Interviewer: The target is the chaperone modulatory protein CbpM from Betaproteobacteria.

Target sequence: MSRTPSTVVCEAVELIEGDALSVEQLARLCGVAPQWVLARVRDELLSATWRGGVCTFSATTVWRAQQMAAIERQFDADPALAALVADLSEELQRLRAELAYCRARGL

Starting nanobody, numbered sequentially along its chain: QVQLVETGGGSVQAGDSLTLSCAASERIDDNTIWGWYRQVPGKEREPVAALFIIVDYANYADSVEGRFTISRDNAKNTMYLRMSSLKPEDTAVYYCAAGILDIGLPLLTYWGQGTQVTVSS

The two are predicted to dock like this:
Amino acid sequence: MSRTPSTVVCEAVELIEGDALSVEQLARLCGVAPQWVLARVRDELLSATWRGGVCTFSATTVWRAQQMAAIERQFDADPALAALVADLSEELQRLRAELAYCRARGL
Amino acid sequence: QVQLVETGGGSVQAGDSLTLSCAASERIDDNTIWGWYRQVPGKEREPVAALFIIVDYANYADSVEGRFTISRDNAKNTMYLRMSSLKPEDTAVYYCAAGILDIGLPLLTYWGQGTQVTVSS
Repeated sequence: MSRTPSTVVCEAVELIEGDALSVEQLARLCGVAPQWVLARVRDELLSATWRGGVCTFSATTVWRAQQMAAIERQFDADPALAALVADLSEELQRLRAELAYCRARGL
Repeated sequence: QVQLVETGGGSVQAGDSLTLSCAASERIDDNTIWGWYRQVPGKEREPVAALFIIVDYANYADSVEGRFTISRDNAKNTMYLRMSSLKPEDTAVYYCAAGILDIGLPLLTYWGQGTQVTVSS
């Protein structure tokens, strides 16, 4: 009856271009329990892709999760603070890359 | 390489105030955590206060919240810890530390040599 806009494009790209990490793999890389990862996904502080009911993560999410876990552990910081720091650090890096590109072109 | 130098430690009486300074050898990037840790001999180093520069937010240990204030002066590349209502329990070596948020690096990469704070009853 109804057609859902496809996840086929996203799956095809992901299958072709890279490896997805499991909850356990991400938790191991962050030095945290798998429950930590799932809680941060539930609270929308980490992004996940769902494949047949299984939660998977991109390589870019690894760095963010590692930083959040380290900030929370080393400073006893709220998860929201750790996530905000990660968000702004990612945005700063993106803007700096754009600026460097513009300067290389003489703009 | 960033070098951090603490000053302002000393001996005071309970209830007194003291301000510590941490001078950095170069400008601290906006993507930096810059803070203070302390260590009592025989115990592990513990966080006291940290400035998350990118969000302009100060995070404090519960034991010092309301009594200590972290701040910075960008023109002097200097961070401060104003300590008021000091208690004997605040006696420790205070370390300044900083780290740039980057892939594969520890959160805190640079450490000062420490400055002693002693609070007498």

Designer: All structures and binding effects discussed here are computed, not measured.

Interviewer: The first round is p.Ile103Leu, in the binder's CDR3. What happens?

Designer: It is predicted to be harmless but no improvement, so the starting design remains our reference, the best so far. Ile103 rests against the target's Trp63, whereas leucine finds no lasting partner. New contacts may compensate: the binder's Leu101 makes a backbone hydrogen bond to target Gln67, and its Asp102 meets target Gln93.

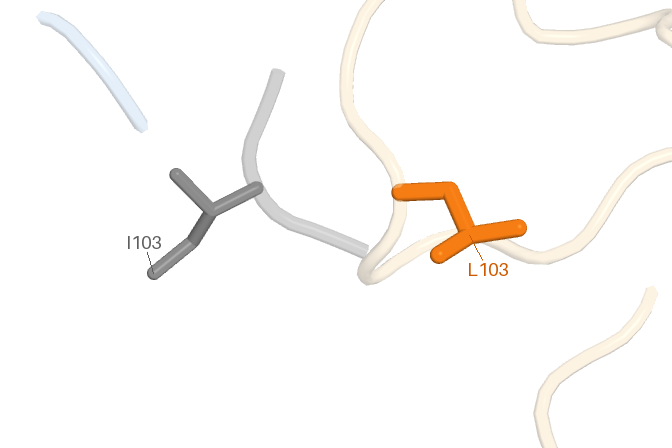
In p.Ile103Leu, with the old binder overlaid on the new pose, the old side chain is gray and the new one orange, while target residues, blue in close-ups, are too distant to draw. The close-ups each come from a single predicted structure, whose polar contacts are dashed; the discussion ignores those that don't recur across predictions.

Interviewer: What about a charge there, p.Ile103Asp?

Designer: That is predicted to strengthen binding, and it becomes the reference. Aspartate also gives up the target's Trp63 and gains no steady contact. It may suit a solvent-exposed position, but the contacts don't explain the gain.

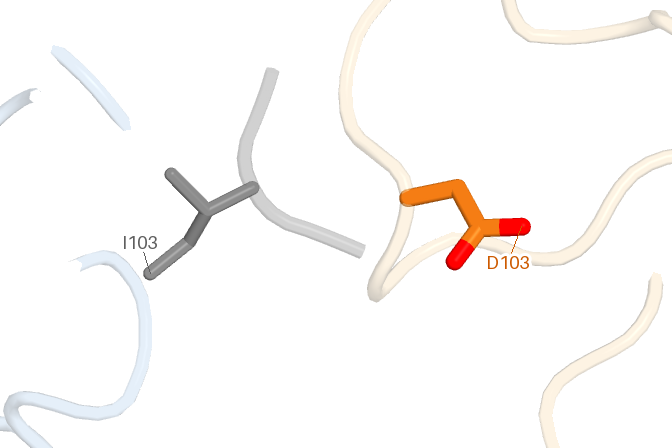
The old binder is overlaid on the new pose for p.Ile103Asp, with no target residue near enough to draw.

Interviewer: And next door, p.Asp102Gly?

Designer: It is computed to be strongly unfavorable. Asp102 lies against the target's Gln93, while glycine only grazes Ser89, Gln93 and Arg96 on that helix. Losing the side chain probably costs contact surface and makes CDR3 floppier.

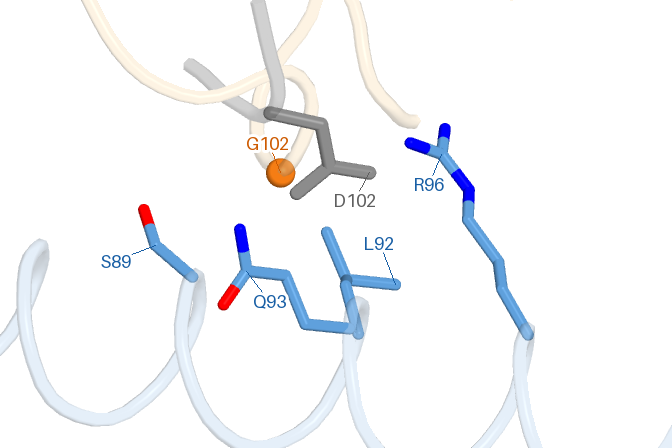
The p.Asp102Gly site is shown with target Ser89, Leu92, Gln93 and Arg96.

Interviewer: How does p.Leu101His fare in the same loop?

Designer: It is predicted to weaken binding. Leucine makes a nonpolar contact with the target's Ile71, and histidine sits instead against target Gln67 and Ser89. Those polar neighbors seem a poor exchange for hydrophobic packing.

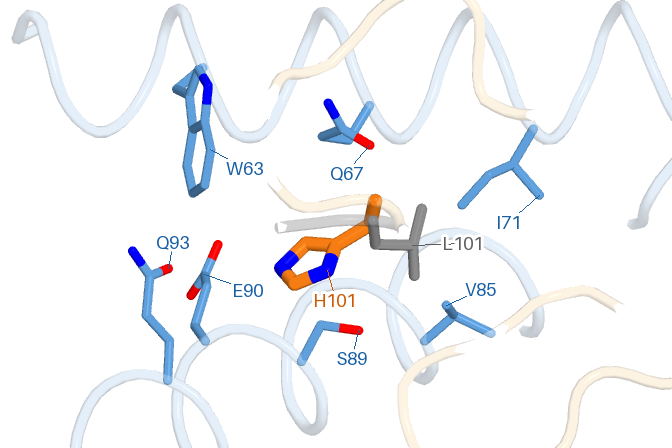
Target residues around p.Leu101His include Gln67, Ile71, Val85 and Ser89.

Interviewer: Over in CDR1, what does p.Asn31Ile do?

Designer: This edit is predicted to destabilize the complex severely. Asn31 hydrogen-bonds to the target's Ser89 and nestles against it and Leu92. Isoleucine's side chain cannot form that bond and holds no steady contact. The salt bridge to target Arg96 also passes from binder Asp29 to Asp30, and CDR3 picks up target Gln67 and Gln93, so the cost may reflect a wider rearrangement.

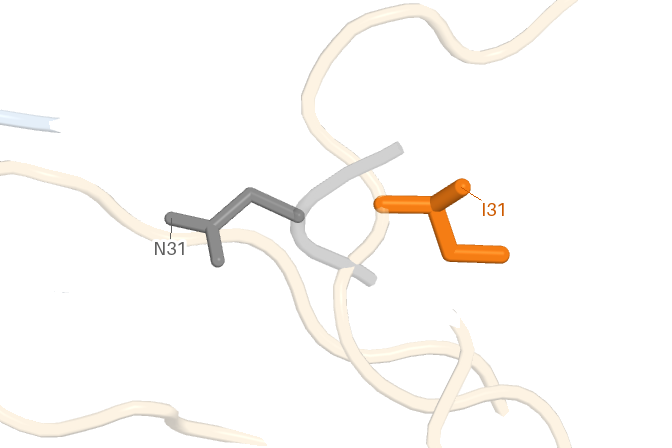
For p.Asn31Ile, the old binder is superimposed on the new pose, with no target residue within drawing range.

Interviewer: And p.Ile54Glu, in CDR2?

Designer: It is predicted to be very harmful. Ile54 lies against the target's Leu88 and Leu92, and with glutamate the binder cannot be placed with confidence. A likely reason is the cost of stripping water from a charge to set it against leucines.

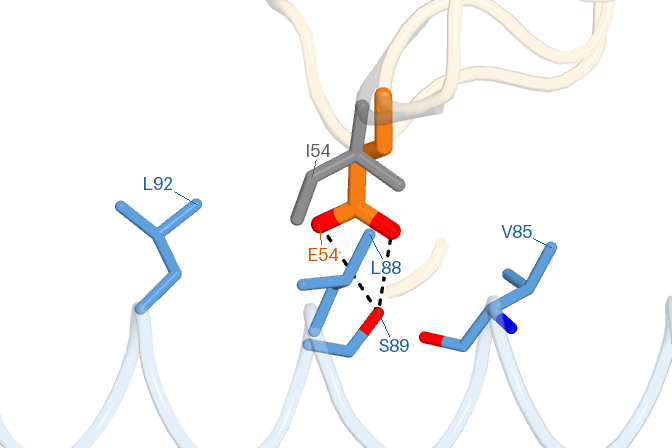
The edit p.Ile54Glu appears beside target Val85, Leu88, Ser89 and Leu92.

Interviewer: What comes of a large aromatic in CDR3, p.Leu105Trp?

Designer: Predicted binding is about the same, and the reference stays. Leucine skims the target's Gln66, Gln67 and Ala70, while tryptophan settles more fully against Gln66 and Ala70. Extra contact at this edge apparently adds little.

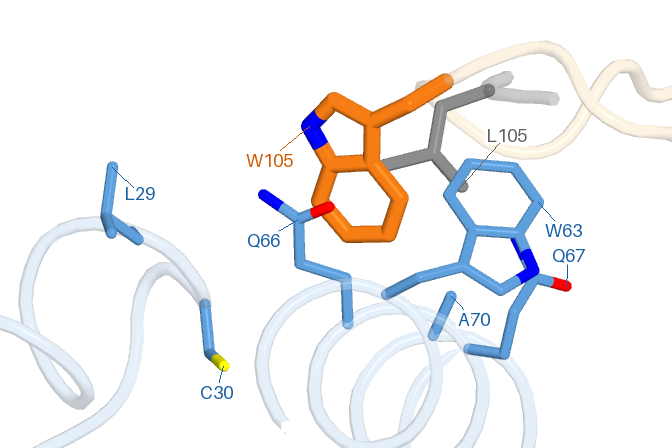
Target Trp63, Gln66, Gln67 and Ala70 are among the residues drawn around p.Leu105Trp.

Interviewer: And one position earlier, p.Gly104Leu?

Designer: That is computed to be highly unfavorable. Gly104 only brushes the target's Trp63, yet the leucine variant has no reliable pose. Glycine fits tight spaces and allows backbone angles that other residues resist, and the loop may need either property.

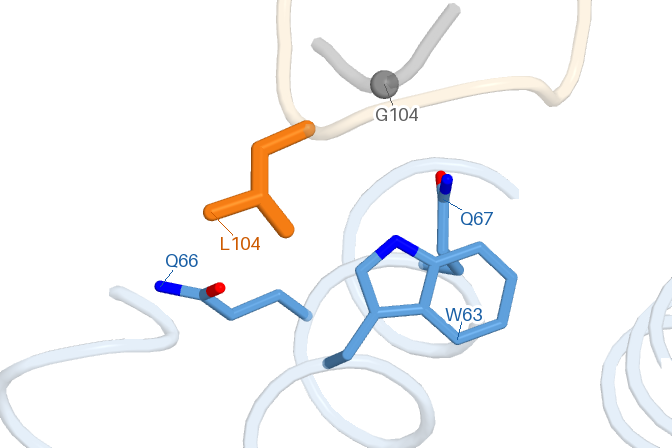
The p.Gly104Leu site is shown with target Trp63, Gln66 and Gln67.

Interviewer: The edit p.Gly99Ala replaces another glycine, at the base of CDR3. What is the result?

Designer: It is predicted to stabilize the complex, and it joins Asp103 in the reference. Gly99 has no steady target contact, but alanine's methyl group reaches the target's Phe75, plausibly filling a small hydrophobic gap. The binder's Asp102 also gains a backbone hydrogen bond to target Trp63, which suggests a better-seated loop.

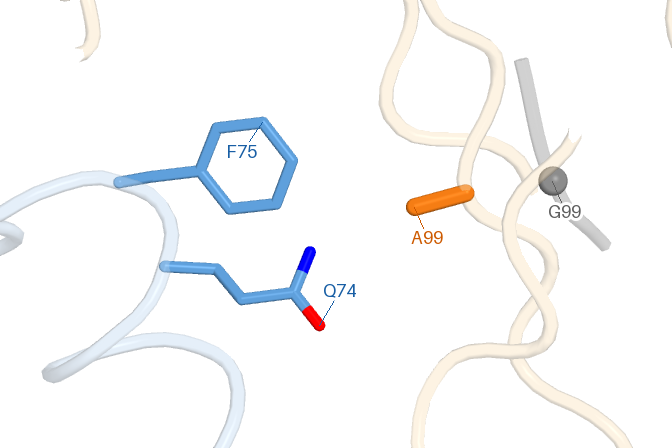
The edit p.Gly99Ala is drawn with target Gln74 and Phe75.

Interviewer: How about a small polar residue, with p.Leu105Ser?

Designer: It is computed to be neutral and isn't kept. Leucine's glancing contact with the target's Gln67 gives way to a backbone hydrogen bond with that residue. Since neither tryptophan nor serine matters much here, this position seems tolerant.

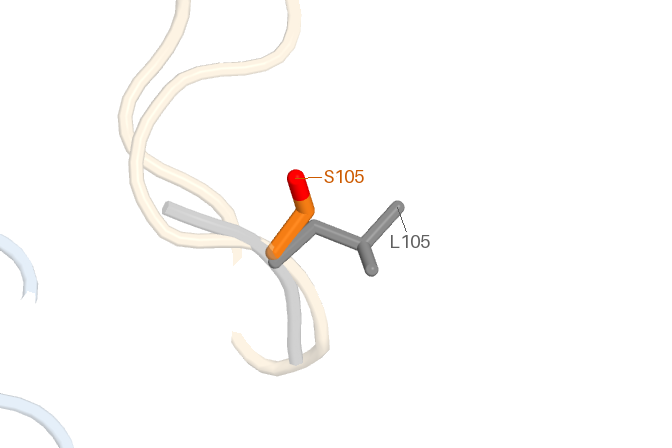
This view of p.Leu105Ser has no target residue close enough to draw.

Interviewer: Back in CDR2, what follows from p.Phe52Ile?

Designer: Binding is predicted to weaken sharply. The phenylalanine ring spans the target's Ile71, Phe75, Leu81 and Val85, while isoleucine reaches only Leu81 and Val85. The binder's Ile54 and Val55 also lose target Val85, although its Leu101 picks up target Ile71. Hydrophobicity alone seems insufficient without the ring's reach.

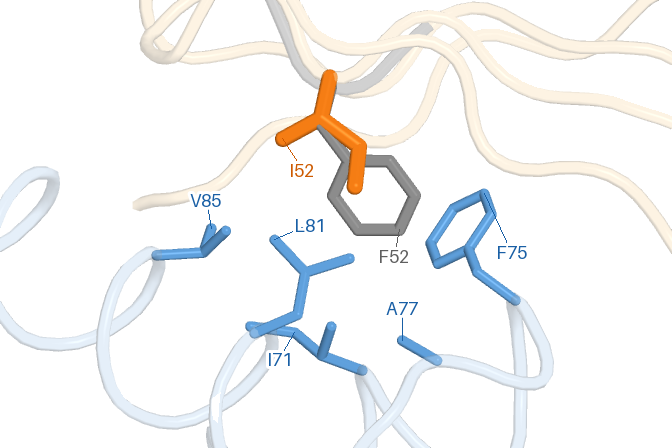
Target Ile71, Phe75, Ala77, Leu81 and Val85 surround p.Phe52Ile.

Interviewer: What does p.Leu107Tyr do in CDR3?

Designer: It is predicted to be harmful. Leu107 fits against the target's Ala70, Ile71 and Gln74, whereas tyrosine hardly reaches Gln74, perhaps because its ring fits poorly. Binder Leu105 gains target Gln66, but binder Pro47, Leu101 and Asp102 lose their respective contacts with target Phe75, Val85 and Trp63.

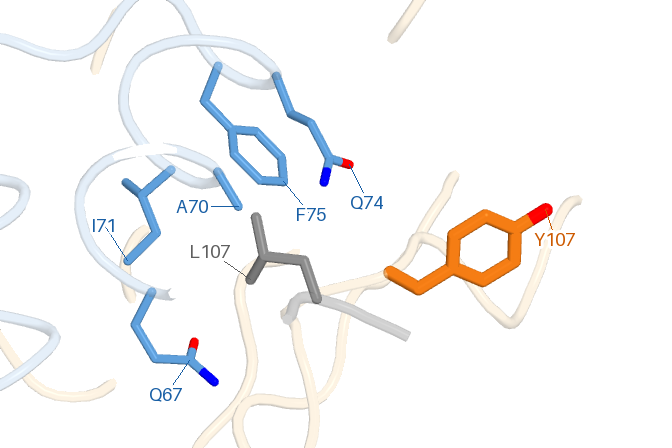
The p.Leu107Tyr site appears with target Gln67, Ala70, Ile71, Gln74 and Phe75.

Interviewer: And exchanging aromatics in CDR2, p.Tyr57Trp?

Designer: The swap is predicted to be harmless, with no gain to carry forward. Either ring leans on the target's Leu81, and the larger one finds no additional partner.

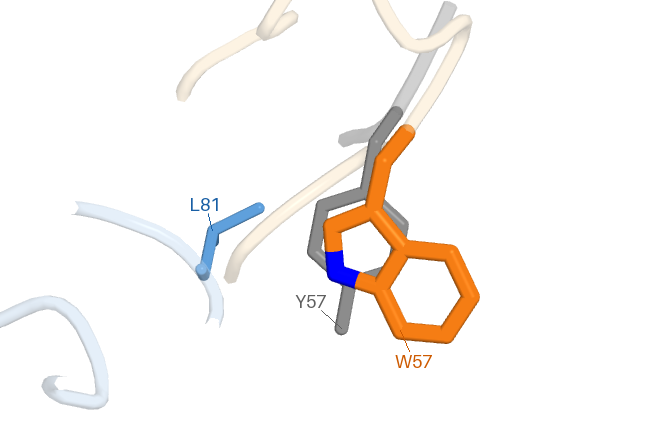
The edit p.Tyr57Trp is shown beside target Leu81.

Interviewer: What about p.Leu101Ile, in CDR3?

Designer: Computed binding hardly changes, so leucine stays. Leucine now touches the target's Val85 and Ser89. Isoleucine keeps Ser89, trades Val85 for target Trp63 and adds a backbone hydrogen bond to target Gln93. Given the histidine result, aliphatic character may matter more than the exact partners.

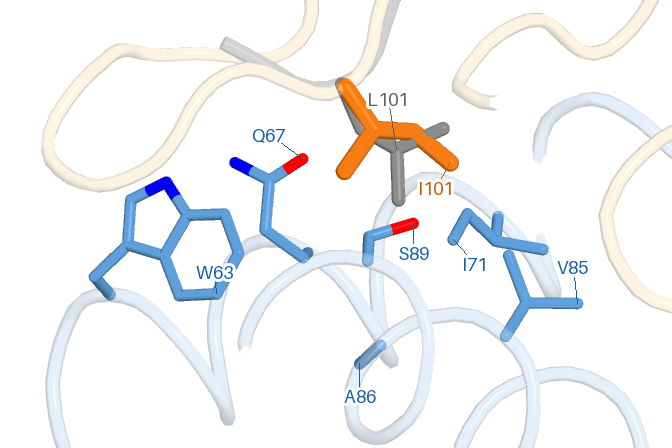
Target residues near p.Leu101Ile include Trp63, Val85 and Ser89.

Interviewer: How does p.Ile33Asp turn out in CDR1?

Designer: It is predicted to destabilize the complex greatly. Ile33 covers the target's Ile71 and Phe75, and no trustworthy pose emerges with aspartate. As at binder position 54, a carboxylate probably cannot be buried against a nonpolar surface without a heavy penalty.

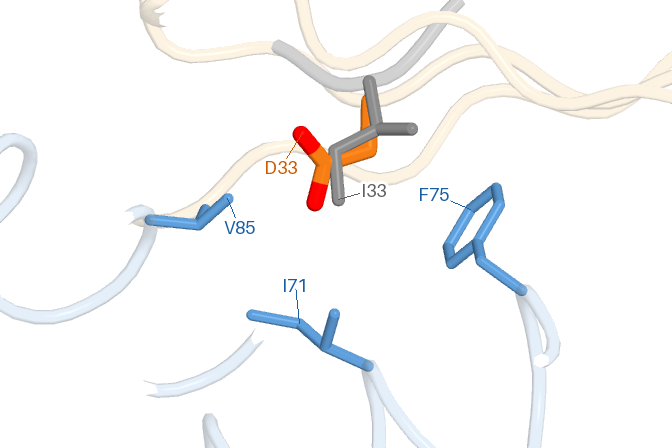
The p.Ile33Asp site is drawn with target Ile71, Phe75 and Val85.

Interviewer: And p.Leu107Pro, in CDR3?

Designer: This one is computed to be unfavorable. Proline keeps the target's Ala70 but loses Ile71 and Gln74. Binder Leu101 shifts from target Val85 to Ile71, and binder Asp102 loses its backbone bond to target Trp63. Proline and tyrosine both shed contacts here, suggesting that leucine's shape suits the site.

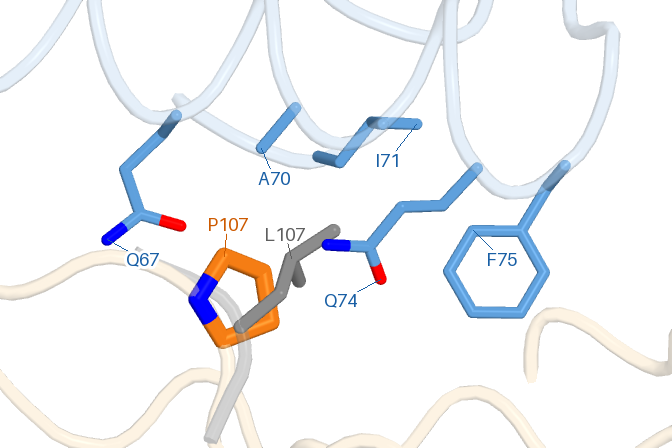
Target Gln67, Ala70, Ile71, Gln74 and Phe75 frame p.Leu107Pro.

Interviewer: The edit p.Asp103Ile restores the starting residue. What happens?

Designer: It is predicted to be helpful and gives the new reference. Asp103 by now makes a backbone hydrogen bond to the target's Trp63. Isoleucine lies against target Trp63, Glu90 and Gln93, with a backbone bond to Gln93. Binder Leu101 gains target Trp63 and Gln67, and binder Leu105 bonds to that tryptophan through the backbone. In exchange, binder Asn31 loses its bond to target Ser89 and its contact with Leu92, and binder Leu107 leaves target Ile71.

The earlier comparison favors aspartate, and the only sequence difference between the two settings is the binder's Ala99. It may seat the loop where isoleucine can pack more fully.

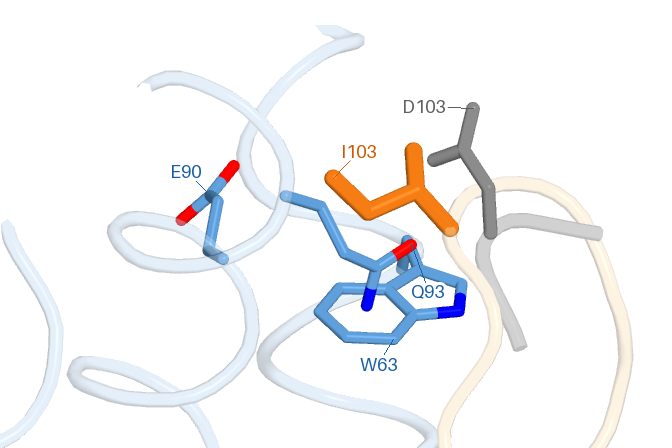
The edit p.Asp103Ile is shown with target Trp63, Glu90 and Gln93.

Interviewer: What does removing a hydroxyl in CDR2 do, with p.Tyr57Phe?

Designer: The effect is predicted to be neutral, and the reference holds. Phenylalanine meets the target's Leu81 as tyrosine does, while binder Asn31 gains a contact with target Gln93. The hydroxyl appears dispensable.

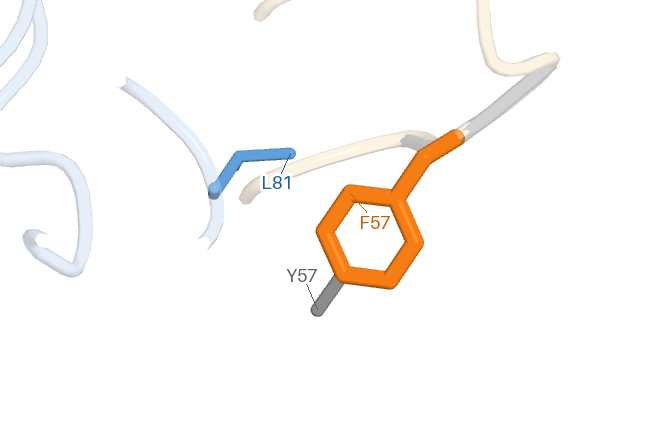
Target Leu81 is drawn next to p.Tyr57Phe.

Interviewer: And p.Ile54Tyr, in the same loop?

Designer: It is predicted to weaken binding a great deal. Ile54 now contacts the target's Val85, Leu88, Ser89 and Leu92, and tyrosine loses Val85. Binder Asp29 also loses its salt bridge to target Arg96, and binder Leu101 parts from target Gln67 and Ser89. Binder Asn59 gains a bond to the backbone of target Asp76, and binder Ile103 reaches target Ser89, but these apparently don't compensate. The bulky ring may push the surrounding interface out of register.

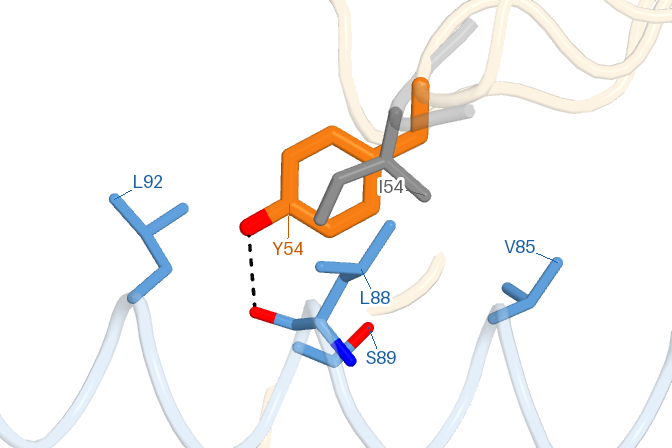
The p.Ile54Tyr site appears with target Val85, Leu88, Ser89 and Leu92.

Interviewer: Which design comes out best overall?

Designer: The one with Ala99 and the restored Ile103: QVQLVETGGGSVQAGDSLTLSCAASERIDDNTIWGWYRQVPGKEREPVAALFIIVDYANYADSVEGRFTISRDNAKNTMYLRMSSLKPEDTAVYYCAAAILDIGLPLLTYWGQGTQVTVSS

It is predicted to bind far more strongly than the start, with a confidently modelled interface. Because the edits kept at position 103 cancel, its only net change is p.Gly99Ala.

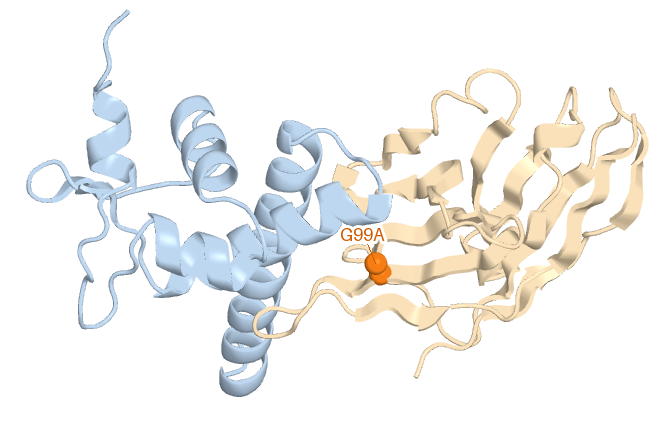
The whole final complex shows the target in pale blue, the binder in pale orange and the side chain from p.Gly99Ala as orange spheres.

Interviewer: So what does this target want from a binder?

Designer: The predictions favor closely fitted nonpolar side chains over its helices. Around the target's Ile71 and Phe75, that means the binder's hydrophobic Ile33, aromatic Phe52 and small Ala99, with Leu107 nearby. Along the target's Val85, Leu88 and Leu92, they favor a compact aliphatic residue like the binder's Ile54. In CDR3 they prefer leucine or isoleucine at 101, aspartate over glycine at 102, glycine at 104, and isoleucine at 103 once Ala99 is present.

Polar contacts border this core in the model. Binder Asp29 pairs with target Arg96, binder Tyr37 and Asn59 bond to the backbone of target Gln74 and Phe75, and CDR3 makes backbone bonds to target Trp63, Gln67 and Gln93. Binder position 57 accepts each aromatic tried, and 105 takes large or small residues.

In the binder, the predictions argue against negative charge at 33 or 54, tyrosine at 54 or 107, proline at 107, histidine at 101, leucine at 104, and isoleucine at 31 or 52. They also favor revisiting a loop position after a nearby change, since its preference can reverse.